# Mutating a nanobody against a phosphocarrier protein

The starting design was a nanobody (VHH) of 118 residues, modelled against a helical face and adjoining loops of the phosphocarrier protein from [Clostridium] aminophilum.

Target sequence: MISEQVILGVPEGLHLRPANRLCNIAIGFQSSITFRVRESDYNAKSVLSTLGACIRFGDTFEIRCDGPDEQEALKAMCEAVRGELT

Starting design: QVQLQESGGGLVQAGGSLRLSCAASGSISSIYNMGWYRQAPGKEREFVAAILVYGLTIYADSVKGRFTISRDNAKNTVYLQMNSLKPEDTAVYYCAVRLFGNPKEFYWGQGTQVTVSS

Co-folded model of the target and the binder:
């Protein structure tokens, strides 16, 4: 298991469209991928779960990846949430 | 089943360049992620680069700025342009793909040797 603290760089926040794009990135990995926000975990591979995290521009949260491709998964998720895919 | 064929490896002097290719064939209904891994003698396989959905590219820190990954979707082929090669880049380079709808399986190529002399 590997994790990183990140700041959301998507100006519109993780609403439906960015959440869906992030989910489509996440499902491409074998590893489990979760967001930890205020001591609650959310499934990055579920659009509904990701929306439920209510992450806004500038929020800090933790991305956790656990599996055989966890390093690749963490790199991809961190790049996406920092706004490199907007 | 998916078959992967790497090409483009060889011997090159430090500072030189190589371009690796990986062509996917067989039952390739939808290739989701394509990437490159490498394994040097006596070391574990390590991630090098991948190209994902929406054109997102990711790189290992050791190659960022020197290697560029790209994809030709019409040919189901991924390329790795390797510039400013160093002796530490010497390894067998493996192509890997994951198909949409089958997230638990990687398909691997047989590998191509890259040797960088000082």

Numbering runs sequentially along each chain, without an antibody scheme. The binder's CDR1 lay against target Ile27 and Gly28, while CDR2 spanned helical residues from Arg21 to Ile25 and from Glu72 to Glu79. Framework Tyr37 and Phe47 met target Glu72. Binder Asp61 and Arg98 formed salt bridges with target Lys75 and Asp69, respectively, and binder Lys104 rested on target Gln30.

All structures and changes in binding described here came from computational assessment of predicted interfaces, not from measurement. Each step mutated the template, meaning the best design up to that point, and was compared with it.

## Step 1: p.Leu52Trp and p.Phe106Thr

This pair was computed to be unfavorable, and the template stayed. In CDR2, Leu52 had touched target Phe29 and Ala76; tryptophan instead hydrogen-bonded to the backbone of Asn24 and Ile25 and lay against Ile25, Gly28 and Phe29. In CDR3, Thr106 gained a hydrogen bond to target Gln30. However, the binder shifted, and its Tyr37 traded a bond with target Glu72 for one with Asp69. The new contacts apparently did not repay the rearrangement.

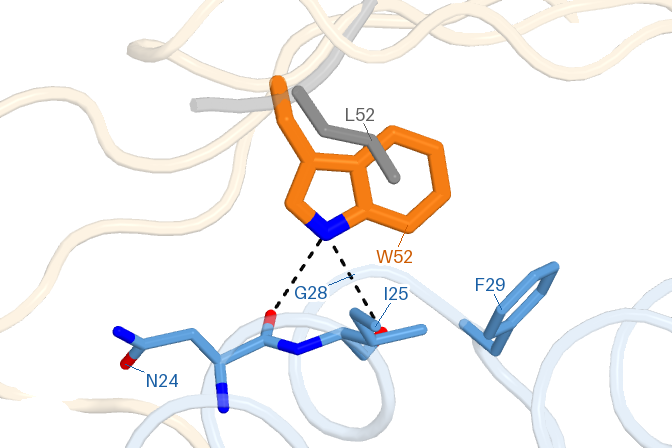
The p.Leu52Trp mutation by target Asn24, Ile25, Gly28 and Phe29, with the old binder laid onto the new pose (old side chain gray, new orange, target residues blue). These views use one predicted model apiece and draw its polar contacts as dashes; the text goes by what most predictions agree on, which may be fewer bonds.

## Step 2: p.Leu56Phe

Phenylalanine at this CDR2 position was computed to be strongly unfavorable and was discarded. Leu56 had nestled against target Ala76 and Glu79, but the variant could not be placed reliably. A rigid ring may fit this helical surface poorly.

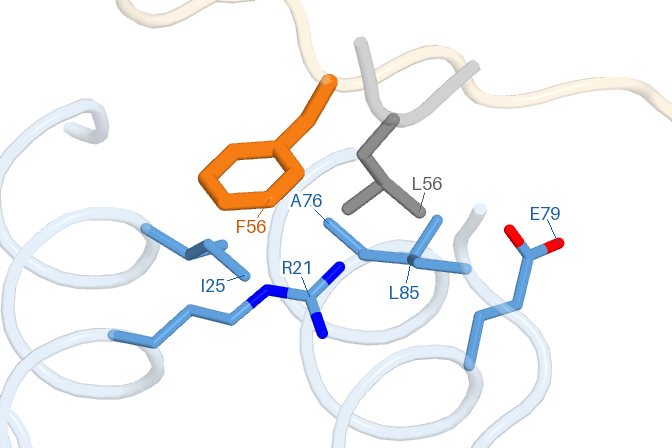
The p.Leu56Phe mutation near target Ile25, Ala76 and Glu79.

## Step 3: p.Asn33Tyr

This CDR1 mutation was computed to be favorable and entered the template. Asn33 had hydrogen-bonded to the backbone of target Gly28, whereas tyrosine leaned on Phe29. Neighboring binder Tyr32 also lost its bond to the target's Asn24 backbone. Aromatic packing plausibly outweighed these polar losses.

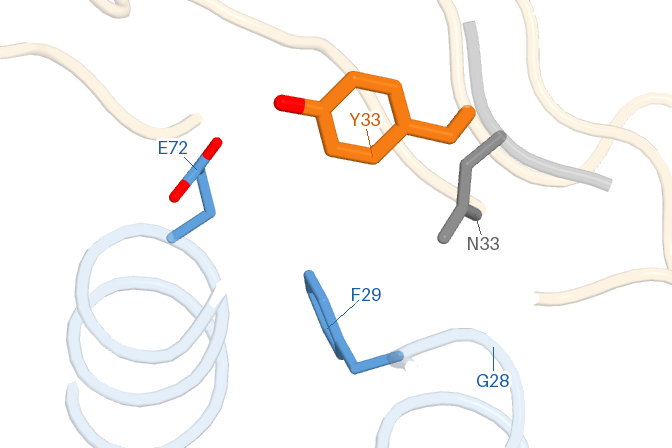
The p.Asn33Tyr mutation with target Gly28, Phe29 and Glu72.

## Step 4: p.Ile58Asn and p.Arg98Asn

Together these were computed to be highly unfavorable and were dropped. Ile58 in CDR2 had covered target Glu72, Lys75 and Ala76, while Arg98 in CDR3 had bonded to the Gly28 backbone and paired with Asp69. No dependable binding arrangement emerged. Losing either the hydrophobic side chain or the charge could have been responsible.

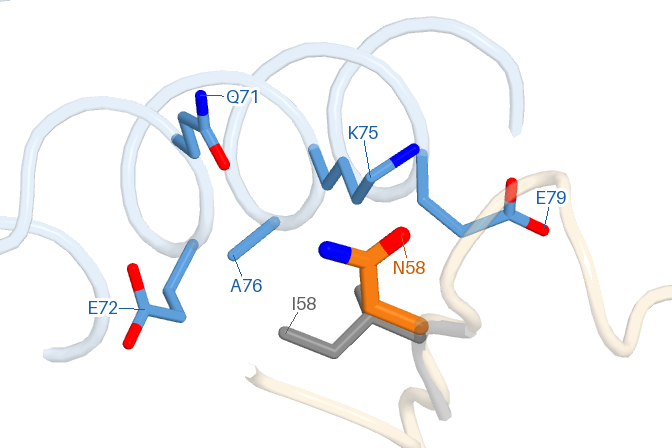
The p.Ile58Asn mutation, laid onto the earlier design's pose, near target Glu72, Lys75 and Ala76.

## Step 5: p.Leu56Val and p.Thr57Glu

These adjacent CDR2 mutations were computed to be very unfavorable, leaving the template unchanged. Leu56 by now contacted target Ile25, Ala76, Glu79 and Ala80, while Thr57 only grazed Glu79. The variant's position was uncertain. Valine may have been too short, or the new glutamate may have repelled Glu79.

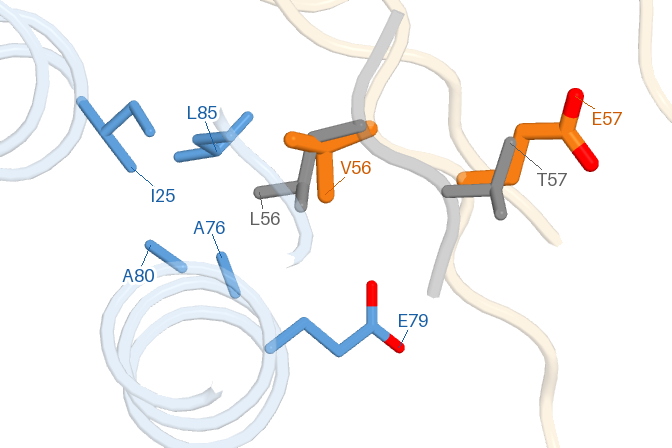
The p.Leu56Val and p.Thr57Glu mutations near target Ile25, Ala76, Glu79 and Ala80.

## Step 6: p.Ile58Ala

Shortening this CDR2 side chain was computed to be strongly unfavorable, so isoleucine remained. The model found no convincing placement. A methyl group probably could not replace isoleucine's cover over target Ala76 and the nonpolar stems of Glu72 and Lys75.

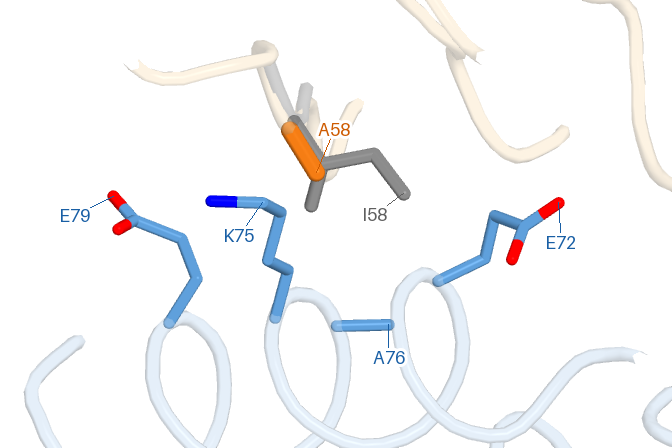
The p.Ile58Ala mutation, laid onto the earlier design's pose, beside target Glu72, Lys75 and Ala76.

## Step 7: p.Tyr32Leu and p.Tyr59Lys

The combination was computed to be markedly unfavorable and was set aside. Tyr32 in CDR1 had lain against target Ile25 and Gly28 and bonded to the Ile25 backbone; leucine reached Ile27 and Gly28 instead. In CDR2, the backbone hydrogen bond from position 59 to target Lys75 dwindled to a faint contact, perhaps through repulsion between the lysines. Binder Leu56 also lost target Glu79 and Ala80, and Lys104 lost Gln30, suggesting widespread loosening.

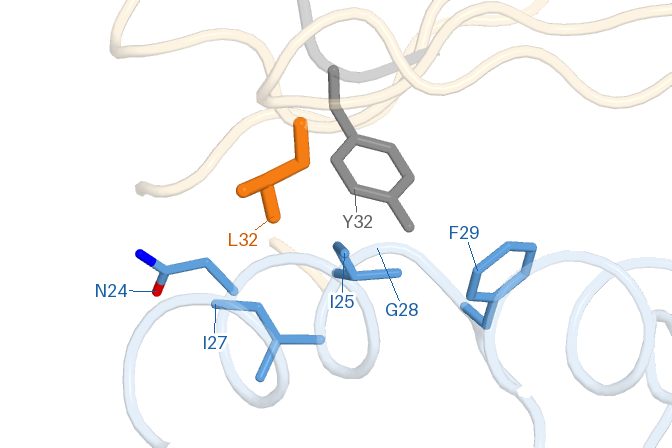
The p.Tyr32Leu mutation near target Ile25, Ile27 and Gly28.

## Step 8: p.Ile58Lys

Lysine here was computed to be highly unfavorable and was not retained. Isoleucine's contacts with target Glu72, Lys75 and Ala76 gave way to an unresolved binding arrangement. Despite the nearby glutamates, this site seemed to need a compact nonpolar group more than a positive charge.

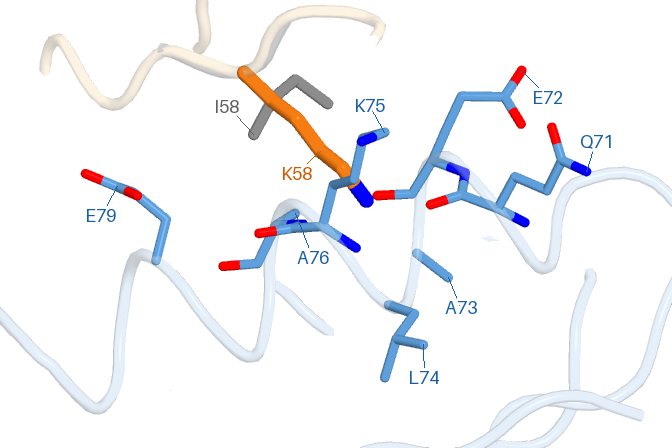
The p.Ile58Lys mutation, laid onto the earlier design's pose, among target Glu72, Lys75, Ala76 and Glu79.

## Step 9: p.Tyr32Phe

Removing this CDR1 hydroxyl was computed to be favorable, and the variant became the template. The hydrogen bond to the target's Ile25 backbone disappeared, but the ring kept Ile25 and Gly28 and added Phe29. Binder Tyr33 also reached target Glu72, and Ile58 reached Glu79. Freed from satisfying a hydroxyl, the ring may have settled more snugly.

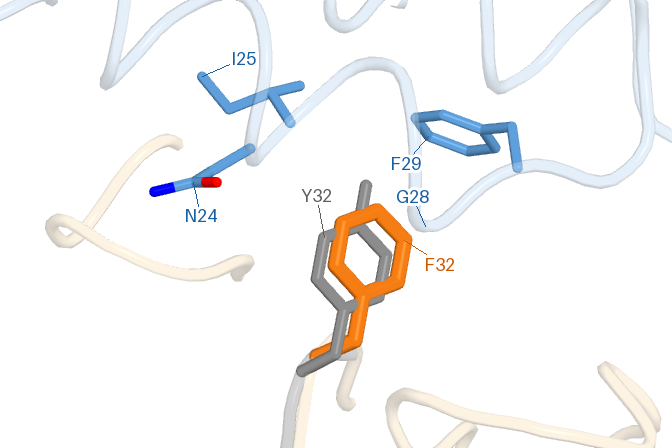
The p.Tyr32Phe mutation against target Ile25, Gly28 and Phe29.

## Step 10: p.Ile28Thr

This CDR1 mutation was computed to be roughly neutral and was not carried forward. Neither side chain made lasting contact with the target, which probably explains the indifference.

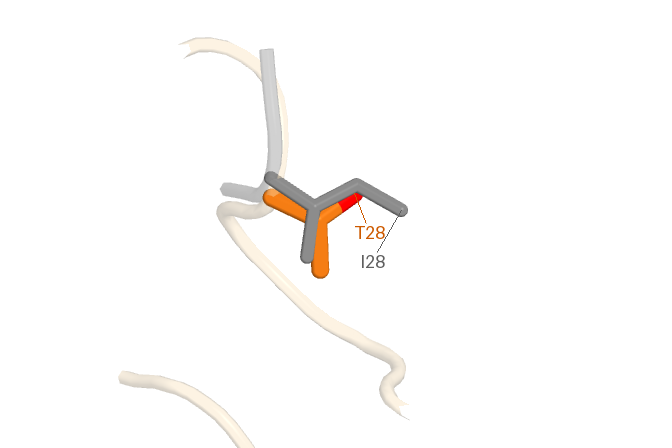
The p.Ile28Thr mutation, with no target residue near enough to draw.

## Step 11: p.Ile58Leu and p.Lys104His

Although modest chemically, this pair was computed to be strongly unfavorable and was dropped. Leu58 kept target Lys75, Ala76 and Glu79 but lost Glu72. In CDR3, His104 still touched target Gln30, without the earlier backbone hydrogen bond. Binder Tyr33 and Phe47 also lost Glu72, and Tyr33 left Phe29, although Phe100 gained target Ile27. Loosening around Glu72 may have been costly, but neither mutation could be blamed individually.

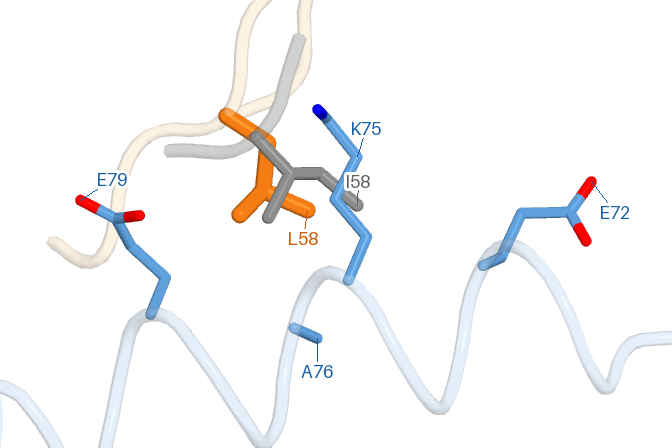
The p.Ile58Leu mutation with target Glu72, Lys75, Ala76 and Glu79.

## Step 12: p.Tyr33Lys and p.Lys104Ala

These mutations were computed to be very unfavorable, so the template stood. Lys33 replaced tyrosine's packing against target Phe29 and Glu72 with a salt bridge to Glu72. Ala104 scarcely reached target Gln30, where lysine had provided packing and a backbone hydrogen bond. Binder Ile58 lost target Glu79, and Tyr59 lost its bond to Lys75. The new charge pair apparently did not offset these losses.

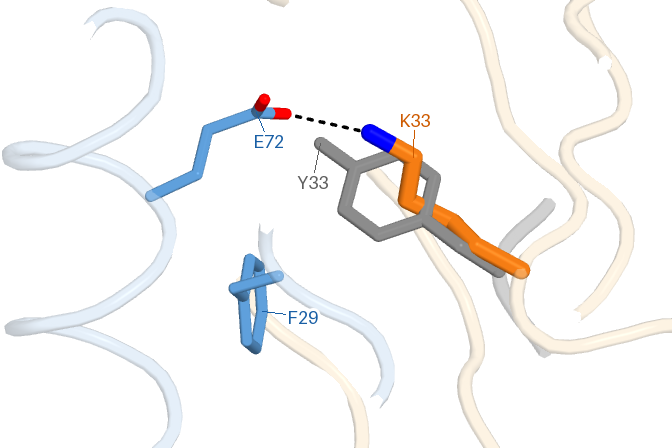
The p.Tyr33Lys mutation near target Phe29 and Glu72.

## Step 13: p.Tyr33Phe and p.Tyr54Asp

This pairing was computed to be highly unfavorable and was discarded. Tyr33 had touched target Phe29 and Glu72, while Tyr54 in CDR2 had covered Arg21, Asn24 and Ile25 and hydrogen-bonded to Asn24. The variant had no trustworthy placement. Replacing a broad ring with a small charged aspartate was the more drastic change, though its effect was not isolated.

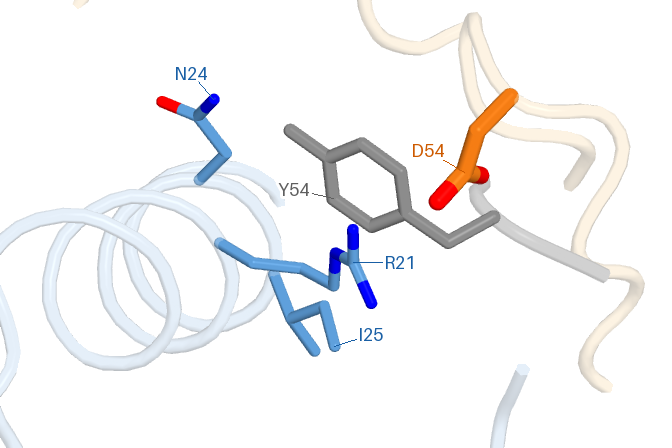
The p.Tyr54Asp mutation beside target Arg21, Asn24 and Ile25.

## Step 14: p.Glu105Lys

This CDR3 charge reversal was computed to be about neutral, and glutamate stayed. Glu105 had only brushed target Gln30, and lysine made no persistent contact. Binder Pro103 gained packing against Gln30 while Lys104 lost its backbone bond to it, changes that may have balanced.

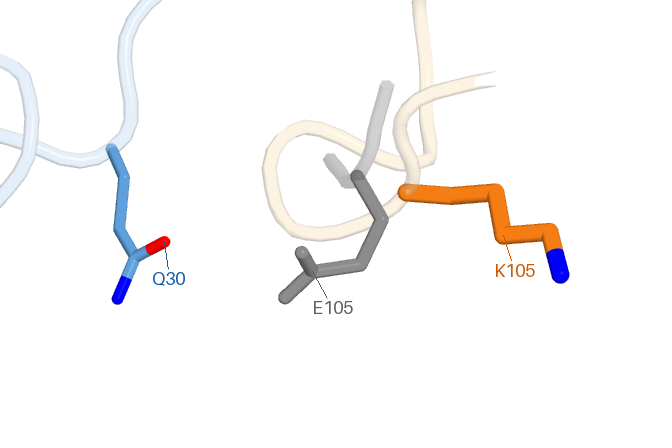
The p.Glu105Lys mutation near target Gln30.

## Step 15: p.Tyr33Lys and p.Phe106Asp

The two together were computed to be favorable, and both joined the template. Lys33 again exchanged aromatic packing for a salt bridge with target Glu72, while neither residue at 106 steadily touched the target. Binder Tyr37 gained packing against Glu72, and Arg98 bonded to the target's Gly28 backbone. Binder Ile58 lost target Glu79, and Lys104 lost its backbone bond to Gln30.

Unlike step 12, this variant retained Lys104, suggesting that alanine had contributed to that earlier penalty. Still, the credit could not be divided between Lys33 and Asp106, and the contacts revealed no role for the aspartate.

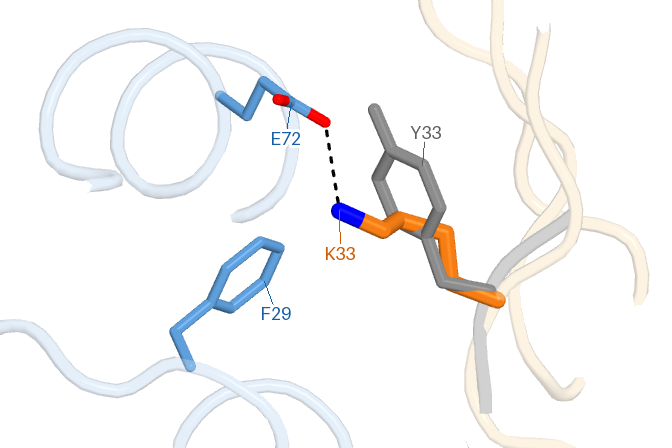
The p.Tyr33Lys mutation with target Phe29 and Glu72.

## Step 16: p.Phe32Tyr and p.Pro103Lys

These mutations were computed to be strongly unfavorable and were not kept. Tyr32 retained the contacts with target Ile25, Gly28 and Phe29 and restored the Ile25 backbone bond. In CDR3, Pro103 had rested against target Phe29 and Gln30, but lysine merely skimmed Gln30. Binder Tyr59 also lost its bond to target Lys75. Tyrosine had already ranked below phenylalanine in step 9, and losing proline's packing and rigidity may have added to the cost.

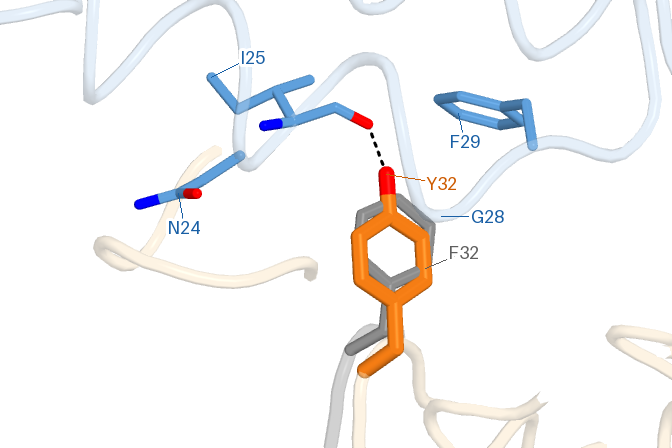
The p.Phe32Tyr mutation beside target Ile25, Gly28 and Phe29.

## Step 17: p.Leu56Tyr

Tyrosine here was computed to be markedly unfavorable, so leucine remained. Leu56 had bridged target Ile25, Ala76, Glu79 and Ala80; tyrosine met Asn24 and Ile25 with the binder in a different orientation. As with phenylalanine, the ring seemed too bulky for the original site.

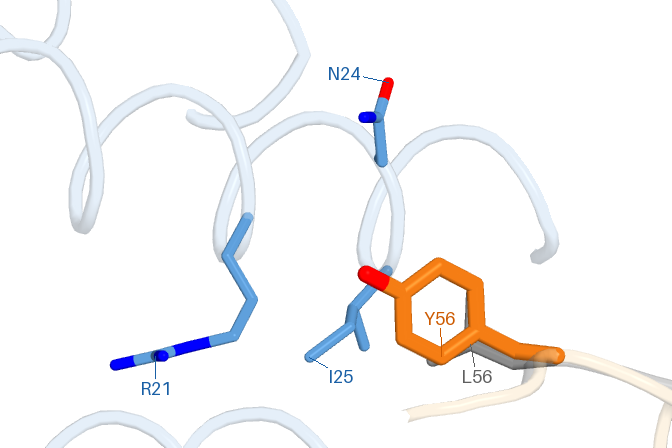
The p.Leu56Tyr mutation near target Arg21, Asn24 and Ile25, with the old binder laid onto the new pose.

## What the target wants from a binder

The best design came from step 15 and differed from the start by p.Tyr32Phe, p.Asn33Lys and p.Phe106Asp. It was computed to be far more favorable than the starting design, with a confidently predicted interface.

Final design: QVQLQESGGGLVQAGGSLRLSCAASGSISSIFKMGWYRQAPGKEREFVAAILVYGLTIYADSVKGRFTISRDNAKNTVYLQMNSLKPEDTAVYYCAVRLFGNPKEDYWGQGTQVTVSS

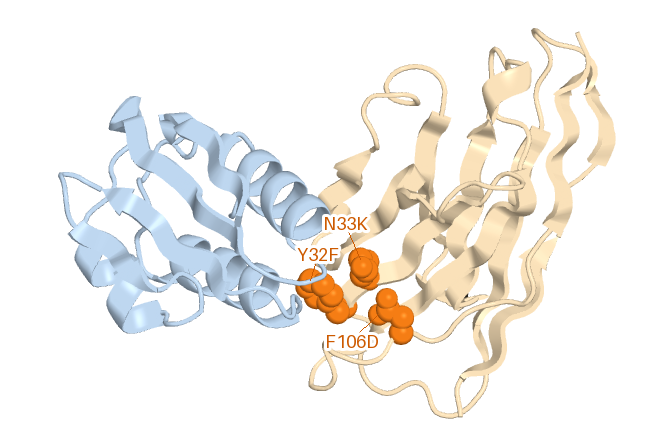
The whole final complex, with the target pale blue, the binder pale orange and side chains differing from the start as orange spheres.

The predictions favored aliphatic CDR2 side chains on the target's helices: Leu56 across Ile25, Ala76, Glu79 and Ala80, and Ile58 over Glu72, Lys75 and Ala76. They also favored phenylalanine at binder position 32, against target Ile25, Gly28 and Phe29. At position 33, tyrosine improved on asparagine, and lysine, paired with target Glu72, did better still when accompanied by Asp106.

The best design also retained Tyr54 over target Arg21, Asn24 and Ile25, Tyr37 and Phe47 against Glu72, and Pro103 and Lys104 against Gln30. Salt bridges joined binder Asp61 to target Lys75 and binder Arg98 to target Asp69. None of these binder residues was mutated alone, so their individual importance remained less certain.

The clearest predicted liabilities were aromatic rings at binder position 56 and alanine or lysine at 58, whereas the mutations at 28 and 105 mattered little. Overall, the predictions favored preserving close nonpolar packing, with complementary charges around it, over gaining hydrogen bonds at its expense.